# Shaping a minibinder for a nuclear transport factor 2 family protein

Our target is a nuclear transport factor 2 family protein from Bradyrhizobium tropiciagri.

Target sequence: MSAEHSSEGAELAIRALRMRSNAAIASREVGPIVAILSADVKIVASNGSVIDGAEAMARAVQQSFADPDFVKYHREPVTVDVGGSTAAETGIWEGRWRRKVIRGSYMARWHYSTSWNITAELYVPLDWGDE

Starting binder: MSEKDERFKLINKLLDFVINVQSKKKKNNPDPPPPFPYAYNPDKIYWSEEFLEKLGKLIESLMKSYPGIKEEIEKFMKEFK

Structure prediction before any mutation:
């Protein structure tokens, strides 16, 4: 039995977790980014490859932070639809490197057991903006 | 059923479908991609162009709650099965 939150309360909690993840990216802190993932999360990265599990995601995030051209990245949720202990999110994302900006859309699935955690993500690149 | 309930179900279905399709691609463990957007690199792209283009339009339509999106998603999944 999940700890039932109101649909509005669950949506606010999920949006707050995205804001914390955005802040962790800005601070180059891997821990908070990974902490909101389920251990068995499946993530389709923007190049179409599948990252299988939170540990693999942690390594991918560390690699991104090690890139000297990486400037910033953030997600902005657009919809959050709550169905009991599961939620579905859509949104837009933007990544900036020293000489390039890439934008796209994403979808995510969340699940609540003791906390809200991401169980699936899908990132699609839609727009490339050079200087 | 409300628009939010229908959208919720469609997003979950589309997520599962795309994960399954992309999981059939060669695993990329020796050269894992970053989890965030990264610069376009044609040597490391695992999308088919047509698949990606249509998928992007479906996600945009889902964000807007576009009428008929259910039928479009079902057609997409049948086409790329």

Every structure and every effect on binding here is a prediction model's presumably reasonable guess, not a measurement.

## The two helices and the loop between them

We begin with L15M, in the binder's first helix, where leucine rests against the target's M107, A108, R109 and L122. The swap is predicted to be neutral, so the parent sequence, our best design so far, stays as it is. Methionine keeps M107 and A108 and trades the others for A120 and E121. A flexible, greasy side chain can apparently fill this space about as well.

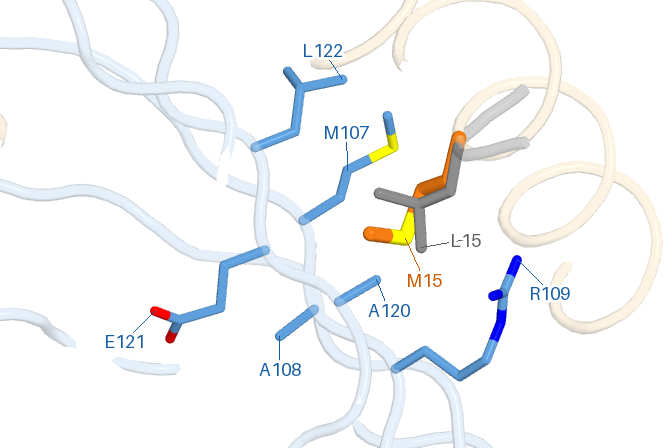
L15M, with the old side chain in gray, the new one in orange, and target residues M107, A108, R109 and A120 to L122 in blue. Each close-up shows one of several predicted models, with close polar atoms joined by dashes; some don't hold up in repeat predictions, and the text doesn't count them.

Next comes P37L, in the binder's loop, where proline touches the target's Y73 and W97. In silico it makes little difference, and proline stays. Leucine holds Y73 and meets F70 instead of W97, perhaps an even exchange of aromatic partners.

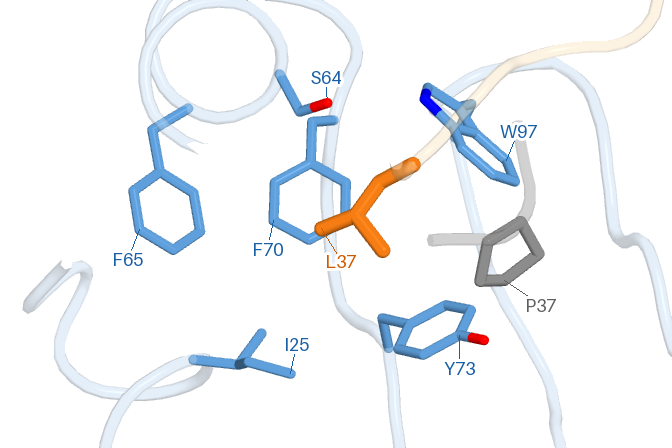
P37L near target F70, Y73 and W97, with the old binder overlaid on the new pose.

Q22H replaces a first-helix glutamine that touches target V44 and hydrogen-bonds to the backbone of G48. This design underperforms in silico and is dropped. Histidine keeps the hydrogen bond but leans on V50 instead of V44, while the binder's F36 loses some contacts. The rigid ring may fit less comfortably.

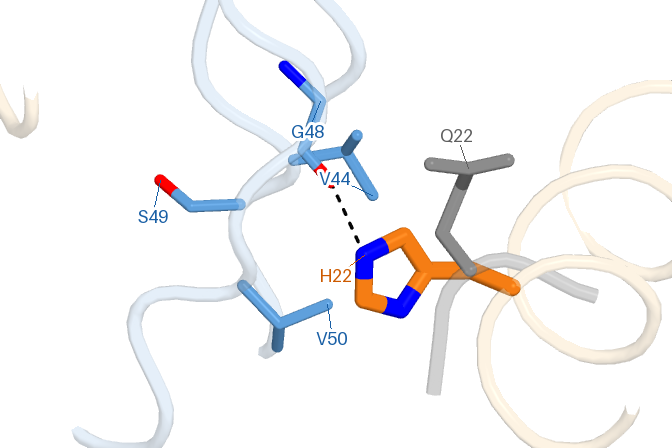
Q22H beside target V44, G48, S49 and V50.

In the second helix, M63Q changes a methionine lying against target V78, T90, G91 and I92. The prediction is neutral, and the parent sequence stands. Glutamine retains V78 and T90 and hydrogen-bonds to the backbone of G91, which may offset the lost hydrophobic contact.

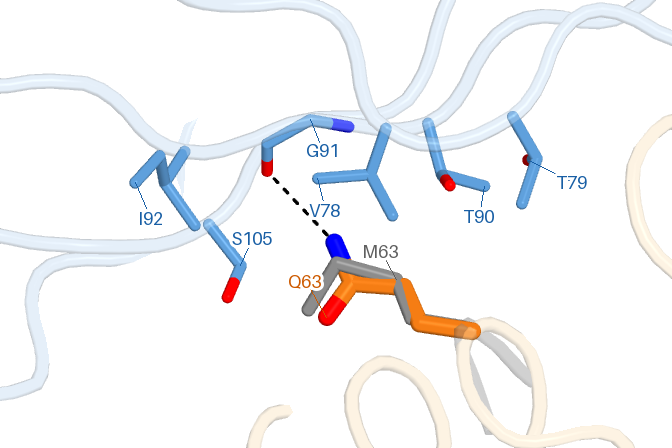
M63Q against target V78, T90, G91 and I92.

Back in the first helix, F8Y adds a hydroxyl to a ring that covers target D81, G83, T86, A87 and A88. The swap is predicted to be neutral and is not kept. Tyrosine covers the same residues, suggesting that the ring does the work.

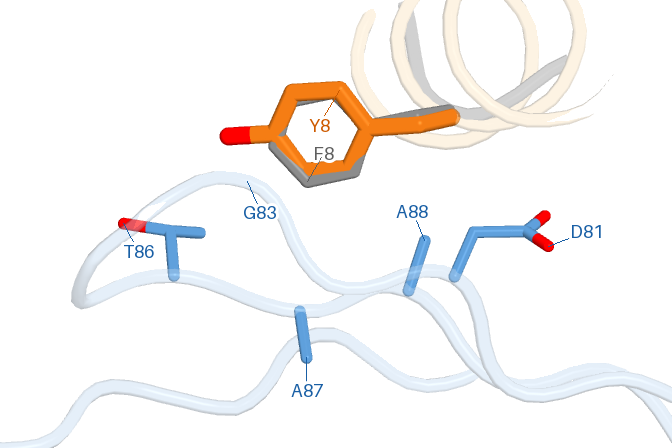
F8Y over target D81, G83 and T86 to A88.

Next door, R7Y replaces an arginine that touches target T79 and forms a salt bridge with D81. The model finds this deleterious, so arginine stays. Tyrosine still reaches D81, but has no positive charge to pair with it. That is a likely cause, although other first-helix contacts slip too.

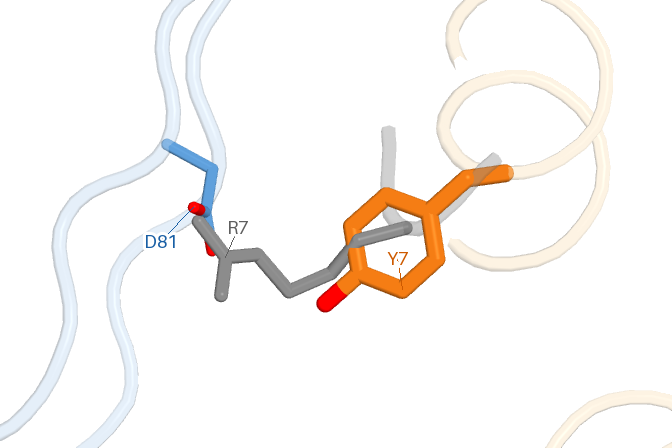
R7Y beside target D81, with the old binder overlaid on the new pose.

Farther along this helix, I19Y enlarges a residue that touches target K42. The computed result is about even, and we keep isoleucine. Tyrosine adds V44, V50 and a hydrogen bond to D52, and the binder's K26 forms a salt bridge with D52. The contacts don't explain why all this brings no gain.

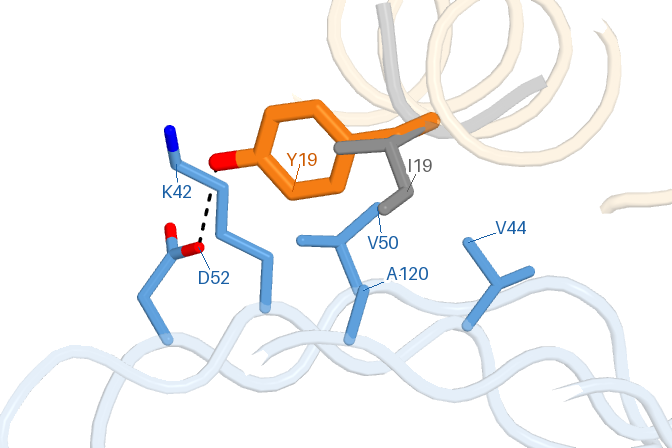
I19Y among target K42, V44, V50 and D52.

## The loop and its neighbors

Y40R puts a positive charge where the binder's tyrosine rests on target W128. This step is predicted to be neutral, leaving the parent sequence unchanged. Arginine gives up W128 for a salt bridge with D69, and loss and gain plausibly cancel.

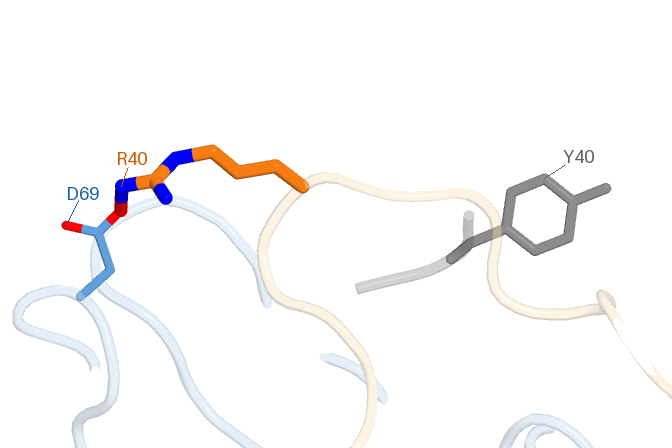
Y40R near target D69, with the old binder overlaid on the new pose.

A39K puts a positive charge one position earlier, where alanine only grazes target W97. The swap is predicted to be beneficial, and it enters the parent sequence. Lysine lies against W97 and forms salt bridges with D67 and D69, while the binder's P33 gains contacts as well. Lysine seems well suited here, with a hydrocarbon stem for the aromatic ring and a charged tip for the acids, and there is little to lose by replacing alanine.

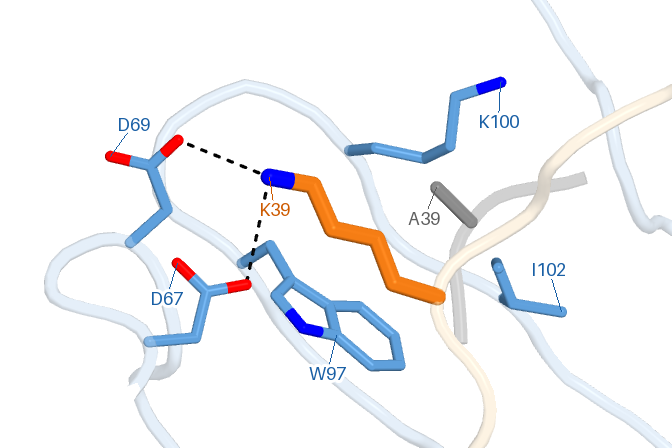
A39K beside target D67, D69 and W97.

On this new background, L55F enlarges a second-helix leucine that touches target L122 and V124. It underperforms in silico, and leucine stays. Phenylalanine keeps both partners and adds M107, so the contacts alone give no explanation. The ring may simply be too bulky.

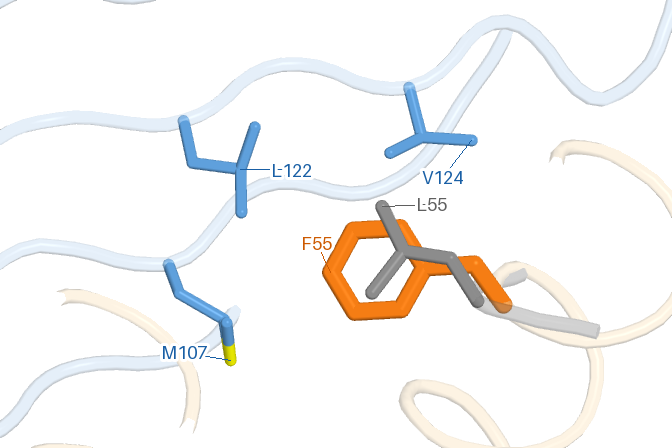
L55F against target M107, L122 and V124.

Y38F removes the hydroxyl from a loop tyrosine that now touches target N47. This design outperforms the parent sequence in silico, so we carry F38 forward with K39. Phenylalanine keeps N47 and also reaches W128. Presumably the less polar ring settles more easily against the tryptophan.

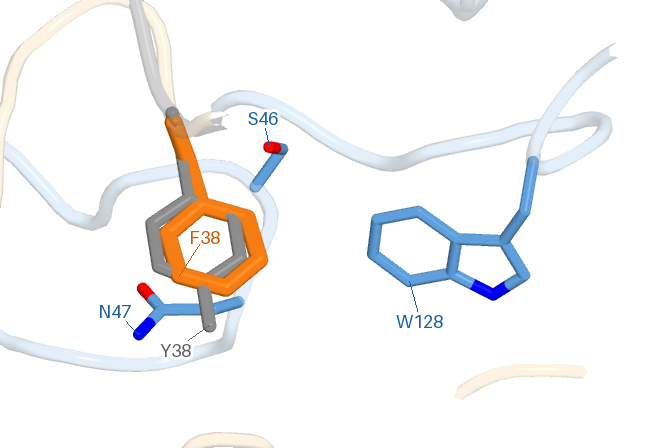
Y38F near target S46, N47 and W128.

Later in the loop, Y46L replaces a tyrosine that lies over target G48 and S49 and makes a backbone-to-backbone hydrogen bond with N47. The predicted effect is deleterious, and we set it aside. Leucine preserves those contacts, but the binder's N28 to P30 lose their hold on target S49 and V50. The ring may help support that stretch of loop.

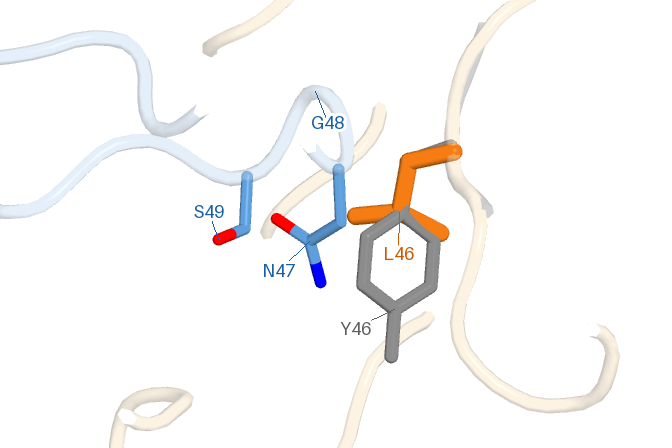
Y46L alongside target N47, G48 and S49.

## The first helix on the target's sheet

F8I puts a branched side chain in place of the ring spanning target D81, G83 and T86 to A88. In silico it underperforms, so phenylalanine remains. Isoleucine touches D81, V82 and A88 but misses G83, T86 and A87. Since tyrosine is tolerated, this patch of mostly small residues seems to favor a broad, flat ring.

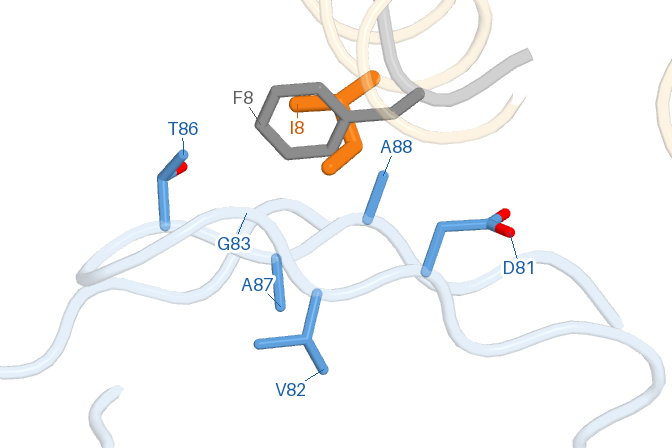
F8I over target D81 to G83 and T86 to A88.

One turn along, I11V trims a side chain that touches target A88, T90 and M107. The model sees no real change, and isoleucine is retained. Valine loses T90 but keeps the others, while the binder's K4 gains a salt bridge with target D81, which may compensate.

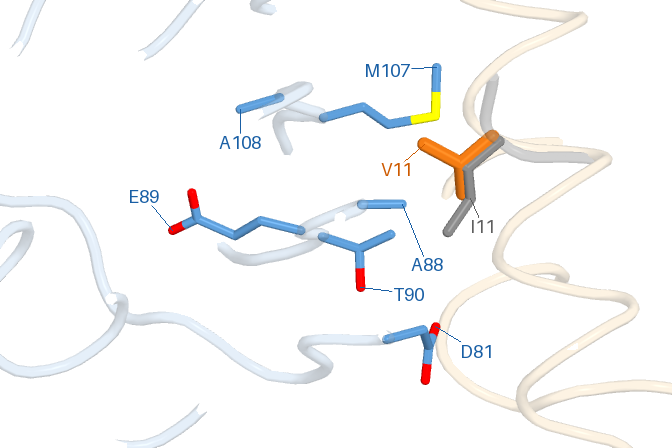
I11V among target A88, T90 and M107.

## The loop and its flanking helices

W47Y shrinks a loop tryptophan that contacts target V44, S46, N47, G48, L122 and V124 and hydrogen-bonds to the backbone of S46. The swap is predicted to be deleterious and is discarded. Tyrosine retains only N47 and G48. It probably cannot bridge the target's loop and its hydrophobic strands as the larger indole does.

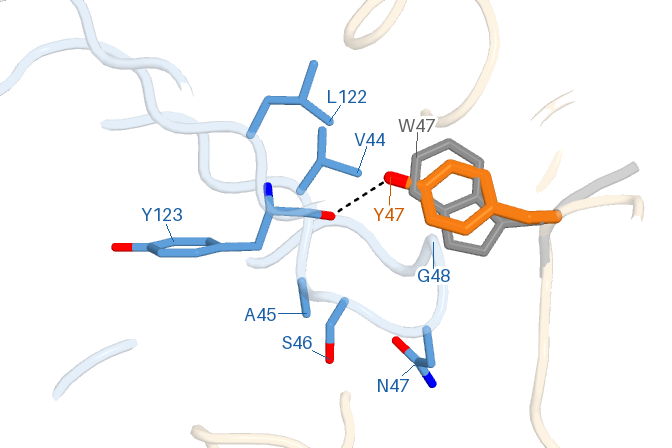
W47Y among target V44 to G48, L122 and Y123.

K39P replaces the lysine that pairs with target D67 and D69 and lies against W97. It underperforms in silico, and lysine stays. The proline's backbone hydrogen-bonds to S46, but the salt bridges and the W97 contact disappear. Losing the charge is a likely cost, and proline may also reshape the loop.

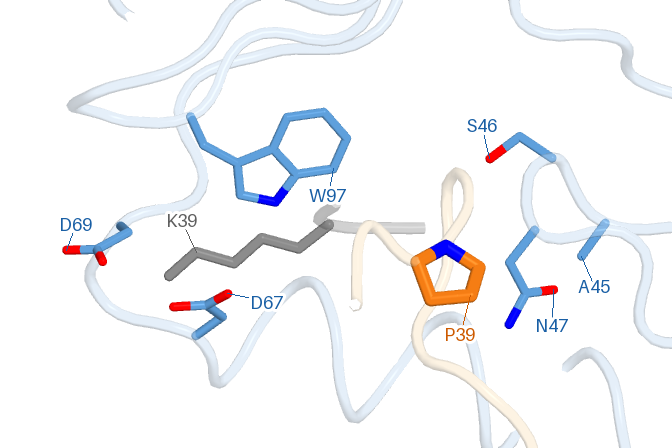
K39P near target S46, D67, D69 and W97.

In the second helix, L52I moves the branch point of a side chain touching target V124 and P125. The prediction is deleterious, so we keep leucine. Isoleucine has the same partners, yet the binder's F38 and I45 lose target W128. Branching close to the backbone may nudge the helix and the adjoining loop.

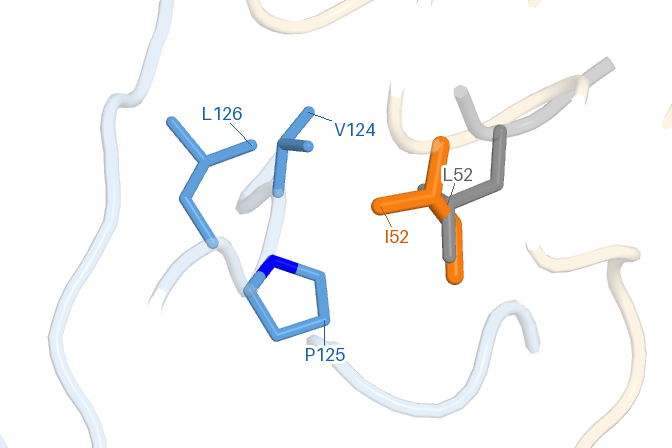
L52I against target V124, P125 and L126.

R7Q offers a polar, uncharged replacement for the first-helix arginine that touches target T79 and pairs with D81. This design underperforms in silico and is dropped. Glutamine hardly reaches D81. Like tyrosine, it gives up the salt bridge, which points to the charge as the important feature.

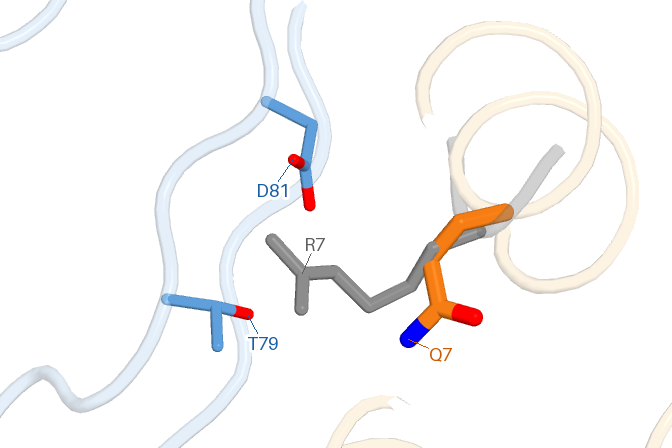
R7Q beside target T79 and D81.

K39L puts a hydrophobic side chain in place of the lysine that engages target D67, D69 and W97. The step is predicted to be deleterious, and the parent sequence stands. Leucine keeps W97 and makes a backbone hydrogen bond to S46, but the salt bridges go, as do contacts from the binder's N28 to P30. Alanine, proline and leucine all trail lysine, suggesting that the acidic pair is what rewards this position.

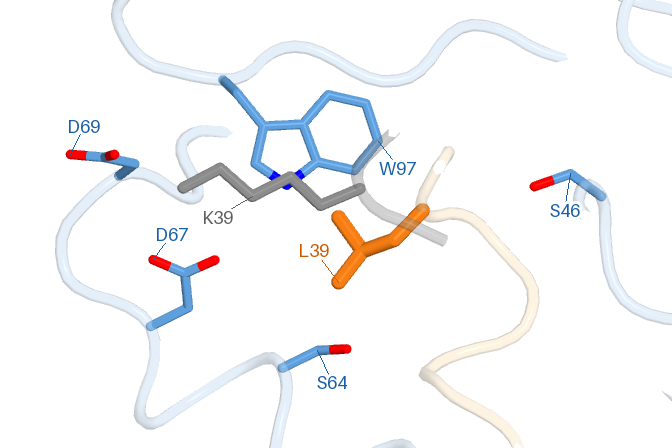
K39L near target S46, D67, D69 and W97.

## The interface as a whole

The best design overall carries Y38F and A39K. It outperforms the starting binder in silico, and its interface is predicted with confidence.

Final binder: MSEKDERFKLINKLLDFVINVQSKKKKNNPDPPPPFPFKYNPDKIYWSEEFLEKLGKLIESLMKSYPGIKEEIEKFMKEFK

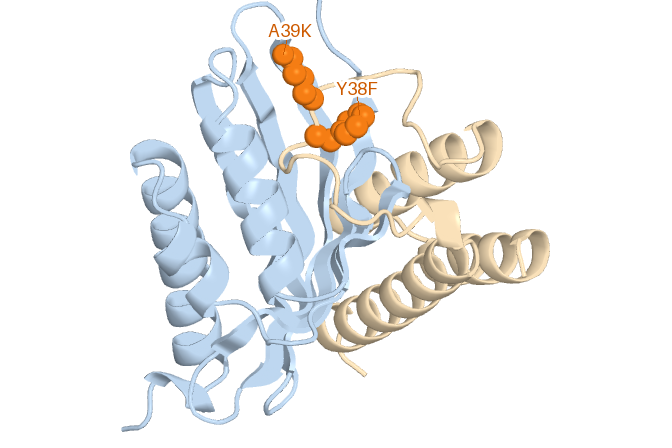
The final complex, with the target in pale blue, the binder in pale orange, and the side chains from Y38F and A39K as orange spheres.

So what does this target want? Along its sheet, the predictions favor a largely hydrophobic binder surface with a well-placed charge. That means R7 paired with target D81, an aromatic ring at position 8, and aliphatic side chains at 11 and 15 against target M107, where valine and methionine, respectively, are tolerated. At binder positions 52 and 55, near target V124, leucine is preferred to the alternatives tried.

In the binder's loop, the predictions favor phenylalanine at 38 beside target W128, lysine at 39 reaching D67 and D69, tyrosine at 46 over G48 and S49, and tryptophan at 47 spanning from S46 to L122 and V124. The binder's F36 is also extensively engaged in the model, though no swap tests it. Positions 19, 37, 40 and 63 each accept a quite different side chain without predicted gain or loss.

The predictions argue against removing the positive charge at 7 or 39, giving up the rings at 8 or 46, shrinking W47, putting isoleucine at 52, or introducing histidine at 22 or phenylalanine at 55. Extra contacts alone are no guarantee of a predicted gain: the favored swaps keep a residue's existing partner and add a chemically matched one nearby.